Side-chain changes in a minibinder against a Copia-like domain protein

The target is a retrotransposon Copia-like N-terminal domain-containing protein from the mimosoid clade.

Target sequence: MASDSTSAQTQQTSTQTQPTTSPSIASAIPIPSTDLSSPYYIHPNENPALVLVAPPLDGQNYHGWARAMRMALLSKNKLQFVDGSLLPPPSSDPIFPIWQRCNNLVQGWLMRSISPTIAMSILWFDTAHEIWNDLRSRFS

Starting binder: DDDDDEEEEEELLEELQEVIFEMFIQLNFNKPPKPSPKLMKKAEKLFKKYEKVKKKKKKKKKKKQ

All the structures and binding outcomes here come from a model, and none has been measured.

The first variant, I20S, is predicted to reduce affinity sharply. In the starting binder, I20 sits on the first helix and rests against target P116, A119 and M120. With serine there, the model finds no convincing way to dock the binder. A small polar side chain probably leaves this greasy patch poorly covered, so the starting binder remains the working design.

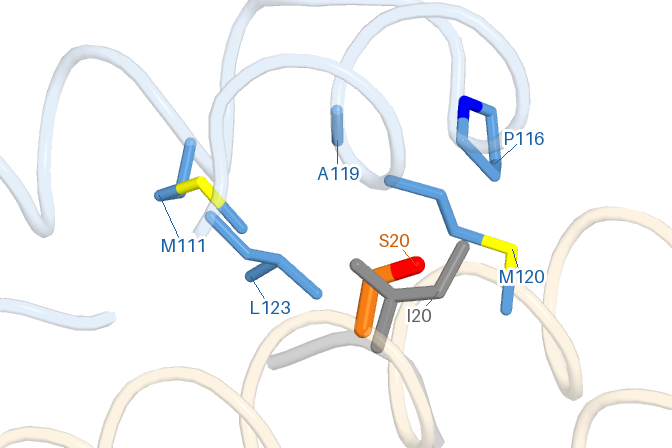
I20S near target P116, A119 and M120, with the old side chain in gray, the new one in orange and target residues in blue. Only one of the repeated predictions is pictured each time, with dashes for its possible hydrogen bonds; the text goes by what most predictions agree on, which may be fewer bonds.

F24E appears highly detrimental to predicted binding. One turn along the helix, the binder's F24 lies over target Q107, G108 and M111, and with glutamate no reliable complex forms. Glycine has no side chain and leaves room for a ring to lie close against a helix. Glutamate likely covers that surface badly and is costly to take out of water.

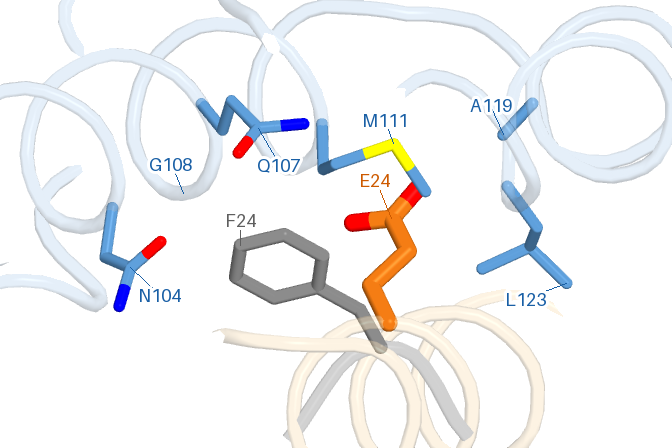
F24E laid onto the earlier design's pose, beside target Q107, G108 and M111.

The binder carrying F21Y+K31N is expected to underperform the working design. Its Y21 keeps the phenylalanine's contacts with target A49, G108 and R112 and adds a hydrogen bond to the backbone of P48. In the binder's loop, however, N31 cannot make the lysine's salt bridge to target D126, and K34 comes off target W124. Those losses may outweigh the new bond, though the tyrosine could also be a cost. Neither change stays.

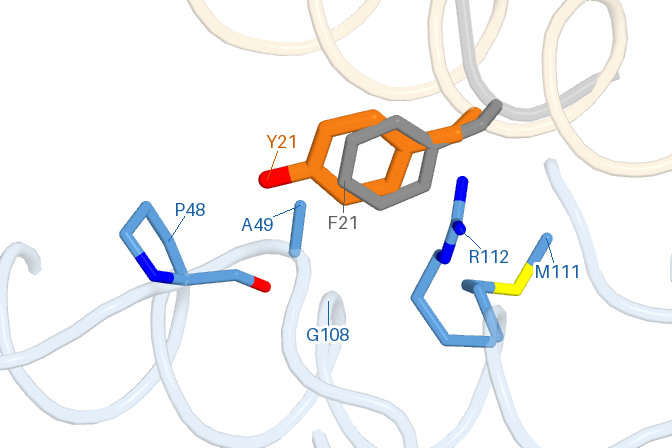
F21Y among target P48, A49, G108 and R112.

For L16M+L27I, the prediction is higher affinity. Both changes are on the binder's first helix and keep the same partners: position 16 touches target P116, and position 27 touches target L123 and W124. The contacts therefore don't explain the gain, which could come from a better hydrophobic fit at either site. The pair goes into the working design.

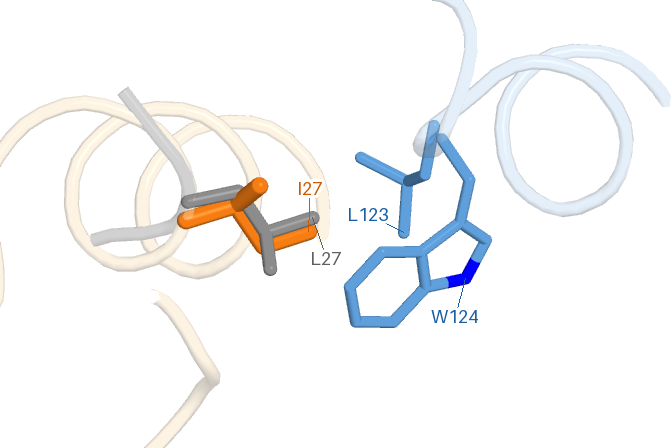
L27I next to target L123 and W124.

F47Y+Y50R looks very damaging to modelled binding. These positions are on the binder's second helix, where F47 leans on target T117 and M120 and Y50 only grazes T117. The variant has no dependable bound structure. Adding a hydroxyl and a charge may spoil the contact with the target or the packing between the binder's own helices, and the two changes can't be judged separately.

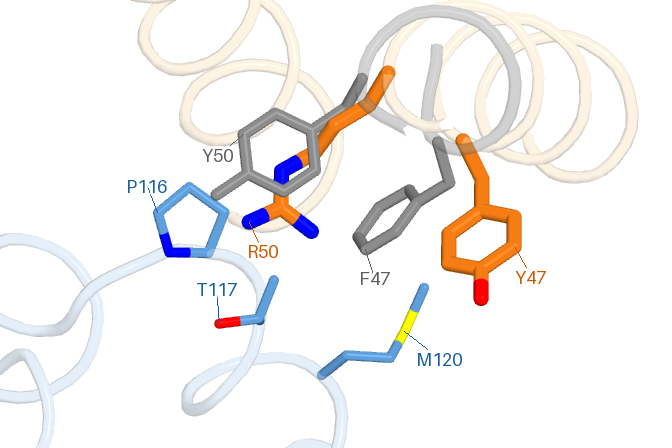
F47Y+Y50R near target P116, T117 and M120.

With M16L+M23F, the binder is predicted to fall far short of the working design. Its M16 touches target P116, and M23 lies against target M120 and L123, but the model cannot place the variant with confidence. Since the starting binder docks with leucine at 16, suspicion falls more on F23, whose rigid ring may not fit where a flexible methionine does. That change is not tested alone.

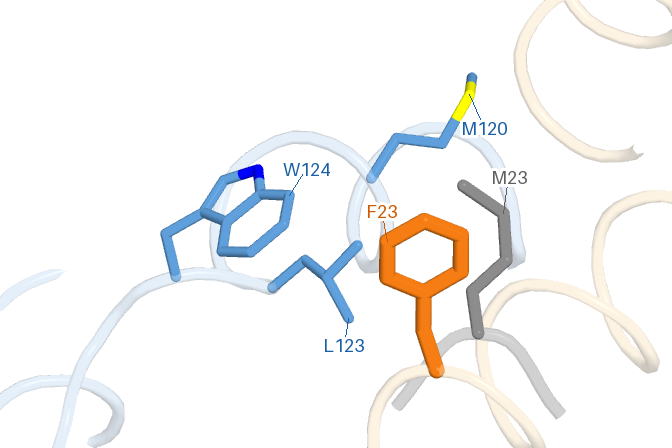
M23F beside target M120, L123 and W124.

L13G+I20A is computed to lower affinity greatly. It trims the binder's L13, which touches target P116, along with I20, which covers target P116, A119 and M120. No credible docking remains. The likely problem is lost hydrophobic surface, as with serine at 20, and glycine may also loosen the helix.

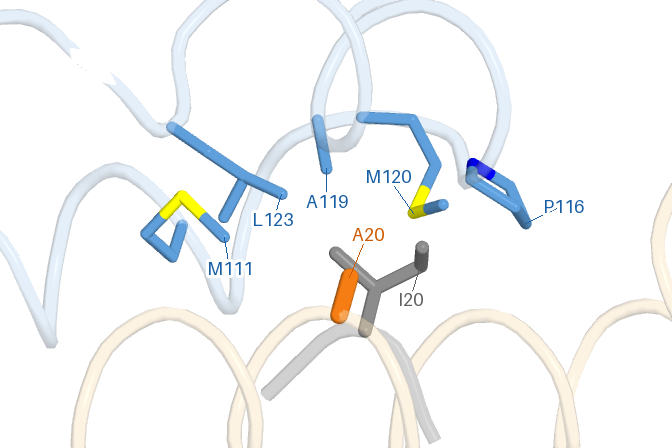
I20A facing target P116, A119 and M120.

L13F+F21Y appears detrimental to predicted binding. The binder's F13 keeps the leucine's contact with target P116 and reaches P56 and S115, while its F47 also picks up P116. Binder Y21 again hydrogen bonds to the backbone of target P48 and stays on A49 and R112, but loses G108. Extra contacts evidently don't guarantee a better fit. Both variants with Y21 so far do worse, which casts doubt on tyrosine without isolating it, and the working design is unchanged.

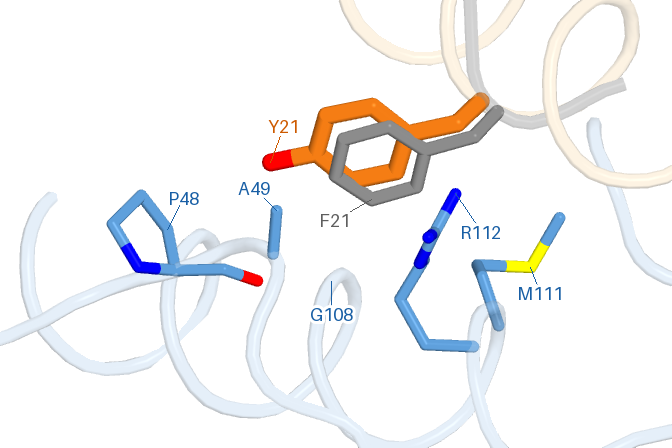
F21Y with target P48, A49, G108 and R112.

Carrying M16I alone, the binder is expected to do much worse than the working design. Its methionine rests on target P116, whereas isoleucine gives no trustworthy complex. Both are hydrophobic, and leucine also docks, so shape is the likelier issue. Isoleucine branches right next to the backbone, which may crowd the proline or suit the helix less well here.

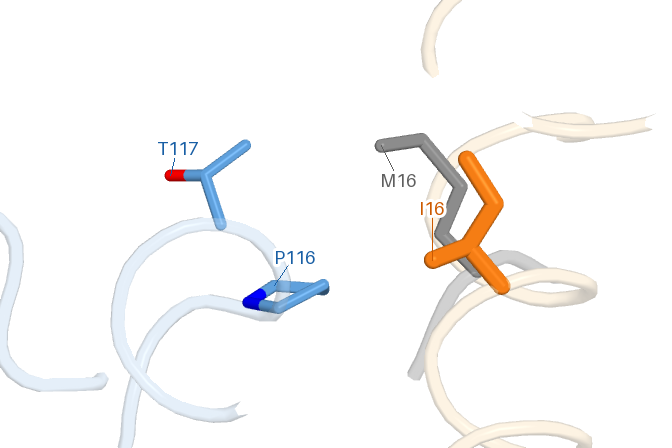
M16I next to target P116 and T117.

The prediction for M16D+F21Y is a large drop in affinity. It changes the binder's contact with target P116 and its ring against target A49, G108 and R112, and the model settles on no clear binding mode. Earlier variants with Y21 still dock, so aspartate is the stronger suspect. It is short, charged and a poor helix former, all unpromising for covering a proline ring.

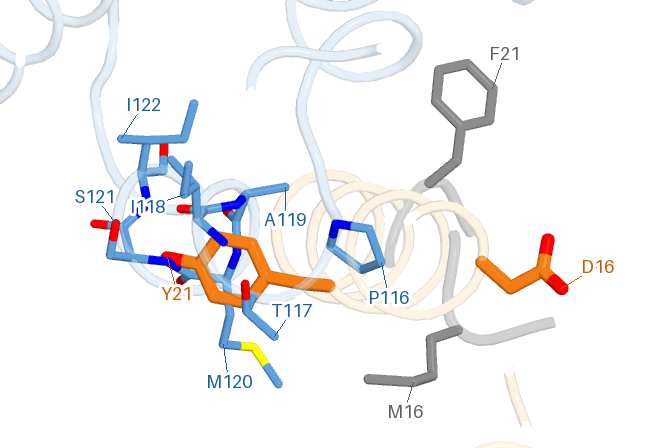
M16D+F21Y laid onto the earlier design's pose, with target residues P116 through I122.

I20M+F24W appears beneficial to modelled binding. The binder's M20 covers target P116, A119 and M120, just as isoleucine does. Its W24 keeps the phenylalanine's contacts with target Q107, G108 and M111, extends to N104 and hydrogen bonds to Q107. Binder F29 also reaches target N104, while binder M23 gives up target M120. Tryptophan's broader ring and hydrogen-bond donor plausibly suit this partly polar surface, but the methionine may contribute too. Both changes join the working design.

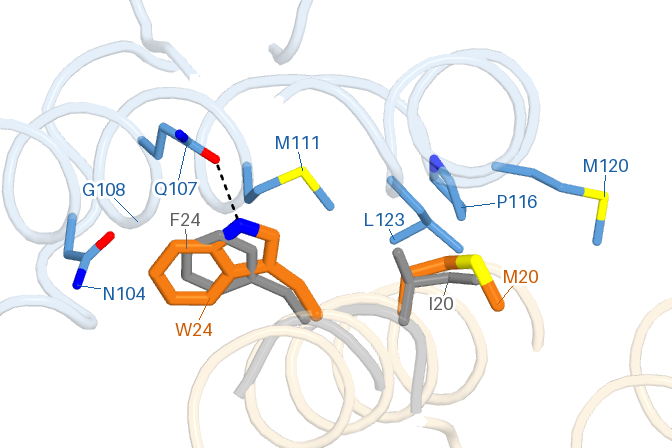
I20M+F24W against target N104, Q107, G108, M111, P116 and M120.

Add N28K, and the binder is predicted to outperform the working design. Near the end of its first helix, N28 only brushes target N104 and L123. The longer lysine hydrogen bonds to target N104, Q107 and the backbone of D126. Binder W24 loses its own bond to Q107, and binder Y50 settles against target T117. The gain belongs to this single change, probably because lysine can reach a cluster of oxygen acceptors that asparagine cannot. K28 is carried forward.

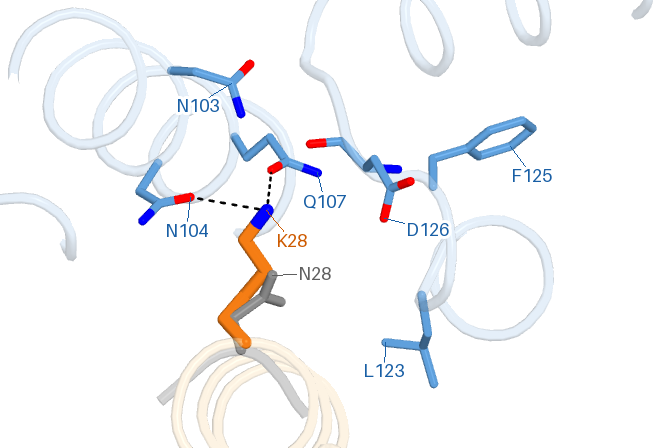
N28K among target N104, Q107 and D126.

Q17F+M20S is computed to cut affinity severely. The binder's Q17 hydrogen bonds to the backbone of target I114, which phenylalanine's side chain cannot do. F17 instead lies on target M111, P116, A119 and M120, largely the patch that binder M20 covered, while S20 makes only glancing contact with target M120 and L123. Binder L13 and M16 leave target P116, and binder M23 leaves target L123. New contacts from the binder's W24 and K28 apparently don't compensate.

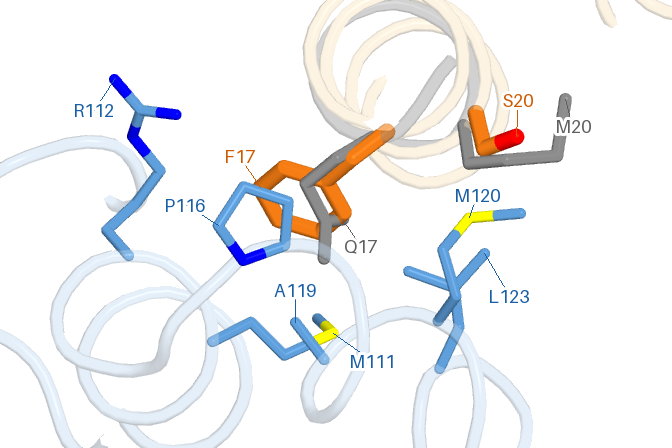
Q17F+M20S near target M111, P116, A119 and M120, with the old binder laid onto the new pose.

Q17F+M23S looks strongly detrimental to predicted binding. The binder's F17 again trades the bond to target I114 for the hydrophobic patch, and S23 has no lasting contact where methionine touched target L123. The binder shifts: its L13, M16 and M20 all come off target P116, and its E14 moves onto that proline. Keeping M20 does not rescue the design, which suggests that F17 is a problem in itself.

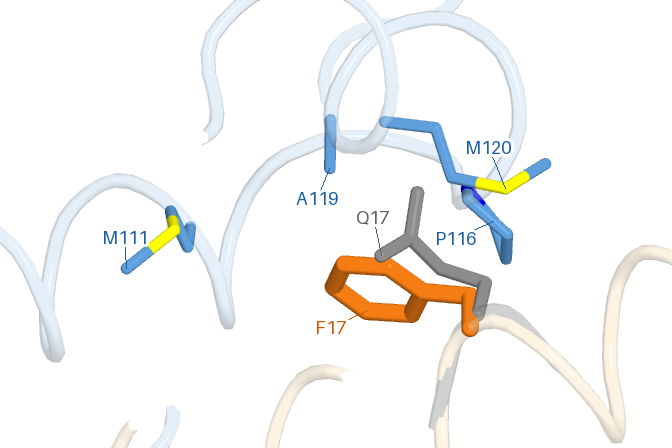
Q17F against target M111, P116, A119 and M120, with the old binder laid onto the new pose.

The binder with D5L+Q17F is expected to trail the working design by a wide margin. Its position 5 makes no stable contact with the target as either aspartate or leucine. Binder F17 takes the same patch as before, the bond to target I114 is gone, and the binder slides so that its M20 and W24 meet target L123. The recurring loss of hydrophobic contacts around target P116 points toward F17.

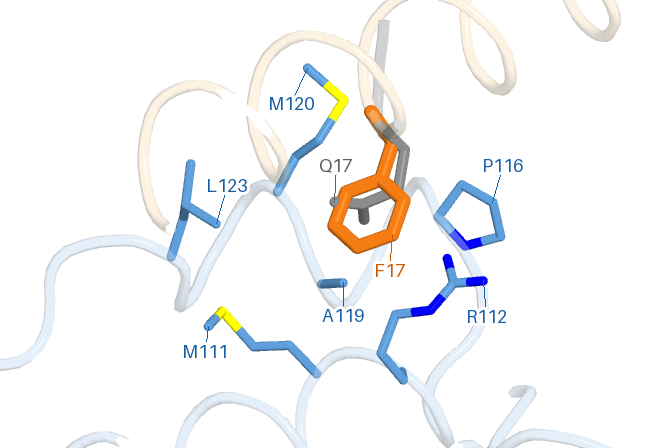
Q17F near target M111, P116, A119 and M120, with the old binder laid onto the new pose.

M23S alone is predicted to be affinity-neutral. The binder's methionine rests on target L123 and serine hardly reaches it, so this contact seems dispensable, perhaps because binder I27 also covers L123. That makes S23 an unlikely cause of the drop with Q17F+M23S. With nothing gained, the working design keeps M23.

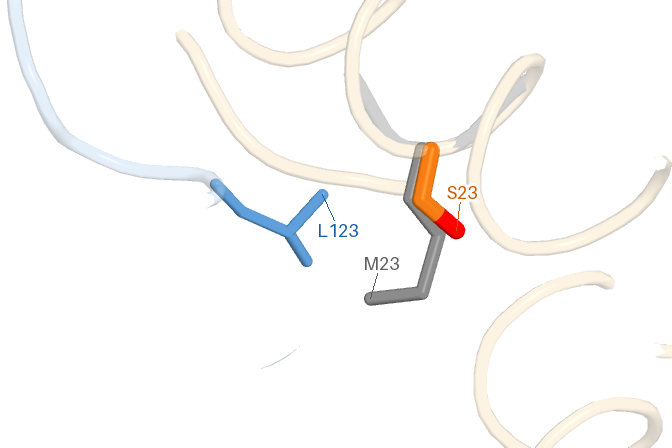
M23S beside target L123.

Q17F alone appears highly detrimental to modelled binding. The hydrogen bond to the backbone of target I114 disappears, the ring moves onto target M111, P116, A119 and M120, and the binder shifts, pulling its L13, M16 and M20 off P116. This change is thus enough for a large loss by itself. Glutamine probably helps hold the helix in register, while phenylalanine competes for a patch that its neighbors already cover well.

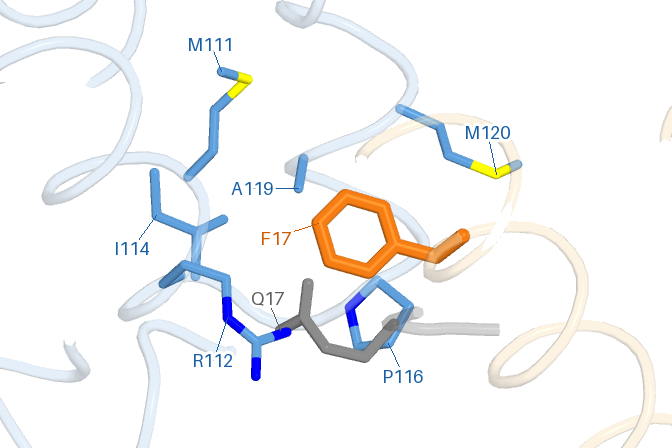
Q17F with target M111, I114, P116, A119 and M120, including the old glutamine side chain.

The best design overall carries L16M+I20M+F24W+L27I+N28K. It is predicted to bind far better than the starting binder, and the model is confident in its interface.

Final binder: DDDDDEEEEEELLEEMQEVMFEMWIQIKFNKPPKPSPKLMKKAEKLFKKYEKVKKKKKKKKKKKQ

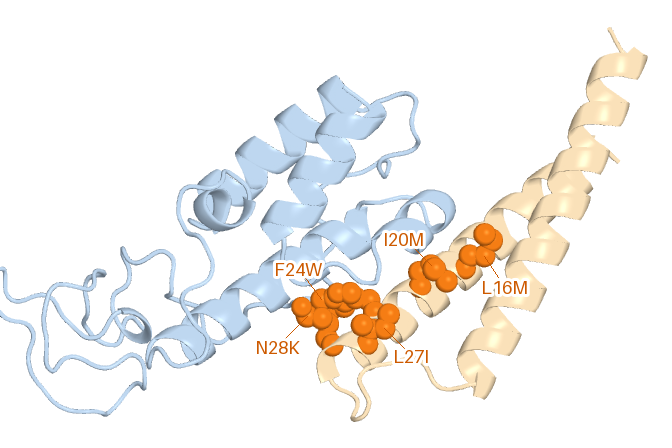
The final complex, with the target in pale blue, the binder in pale orange and side chains that differ from the start as orange spheres.

For this target, the predictions favor a helix with a hydrophobic face and a few well-placed polar side chains. Binder L13, M16 and M20 gather around target P116, with M20 extending over A119 and M120. Position 20 wants a sizable hydrophobic residue such as methionine or isoleucine, and position 16 takes methionine or leucine. Aromatic rings at binder 21 and 24 cover the surface around target G108 and M111, with phenylalanine and tryptophan the best-scoring combination. Binder I27 covers target L123 and W124, while F47 and Y50 support the interface from the second helix at target T117.

Among polar contacts, the predictions favor binder Q17 bonding to the backbone of target I114, and binder K28 reaching target N104, Q107 and the backbone of D126. The final model also has a salt bridge from binder E18 to target R112, though no variant tests it. Binder position 23 can shrink to serine at no evident cost.

The clearest things to avoid in the binder are phenylalanine at 17, isoleucine at 16, serine at 20 and glutamate at 24, each a large predicted loss on its own. Glycine or phenylalanine at 13, aspartate at 16, alanine at 20, tyrosine at 21, phenylalanine at 23, asparagine at 31 and F47Y+Y50R are also suspect, but they are seen only in combinations.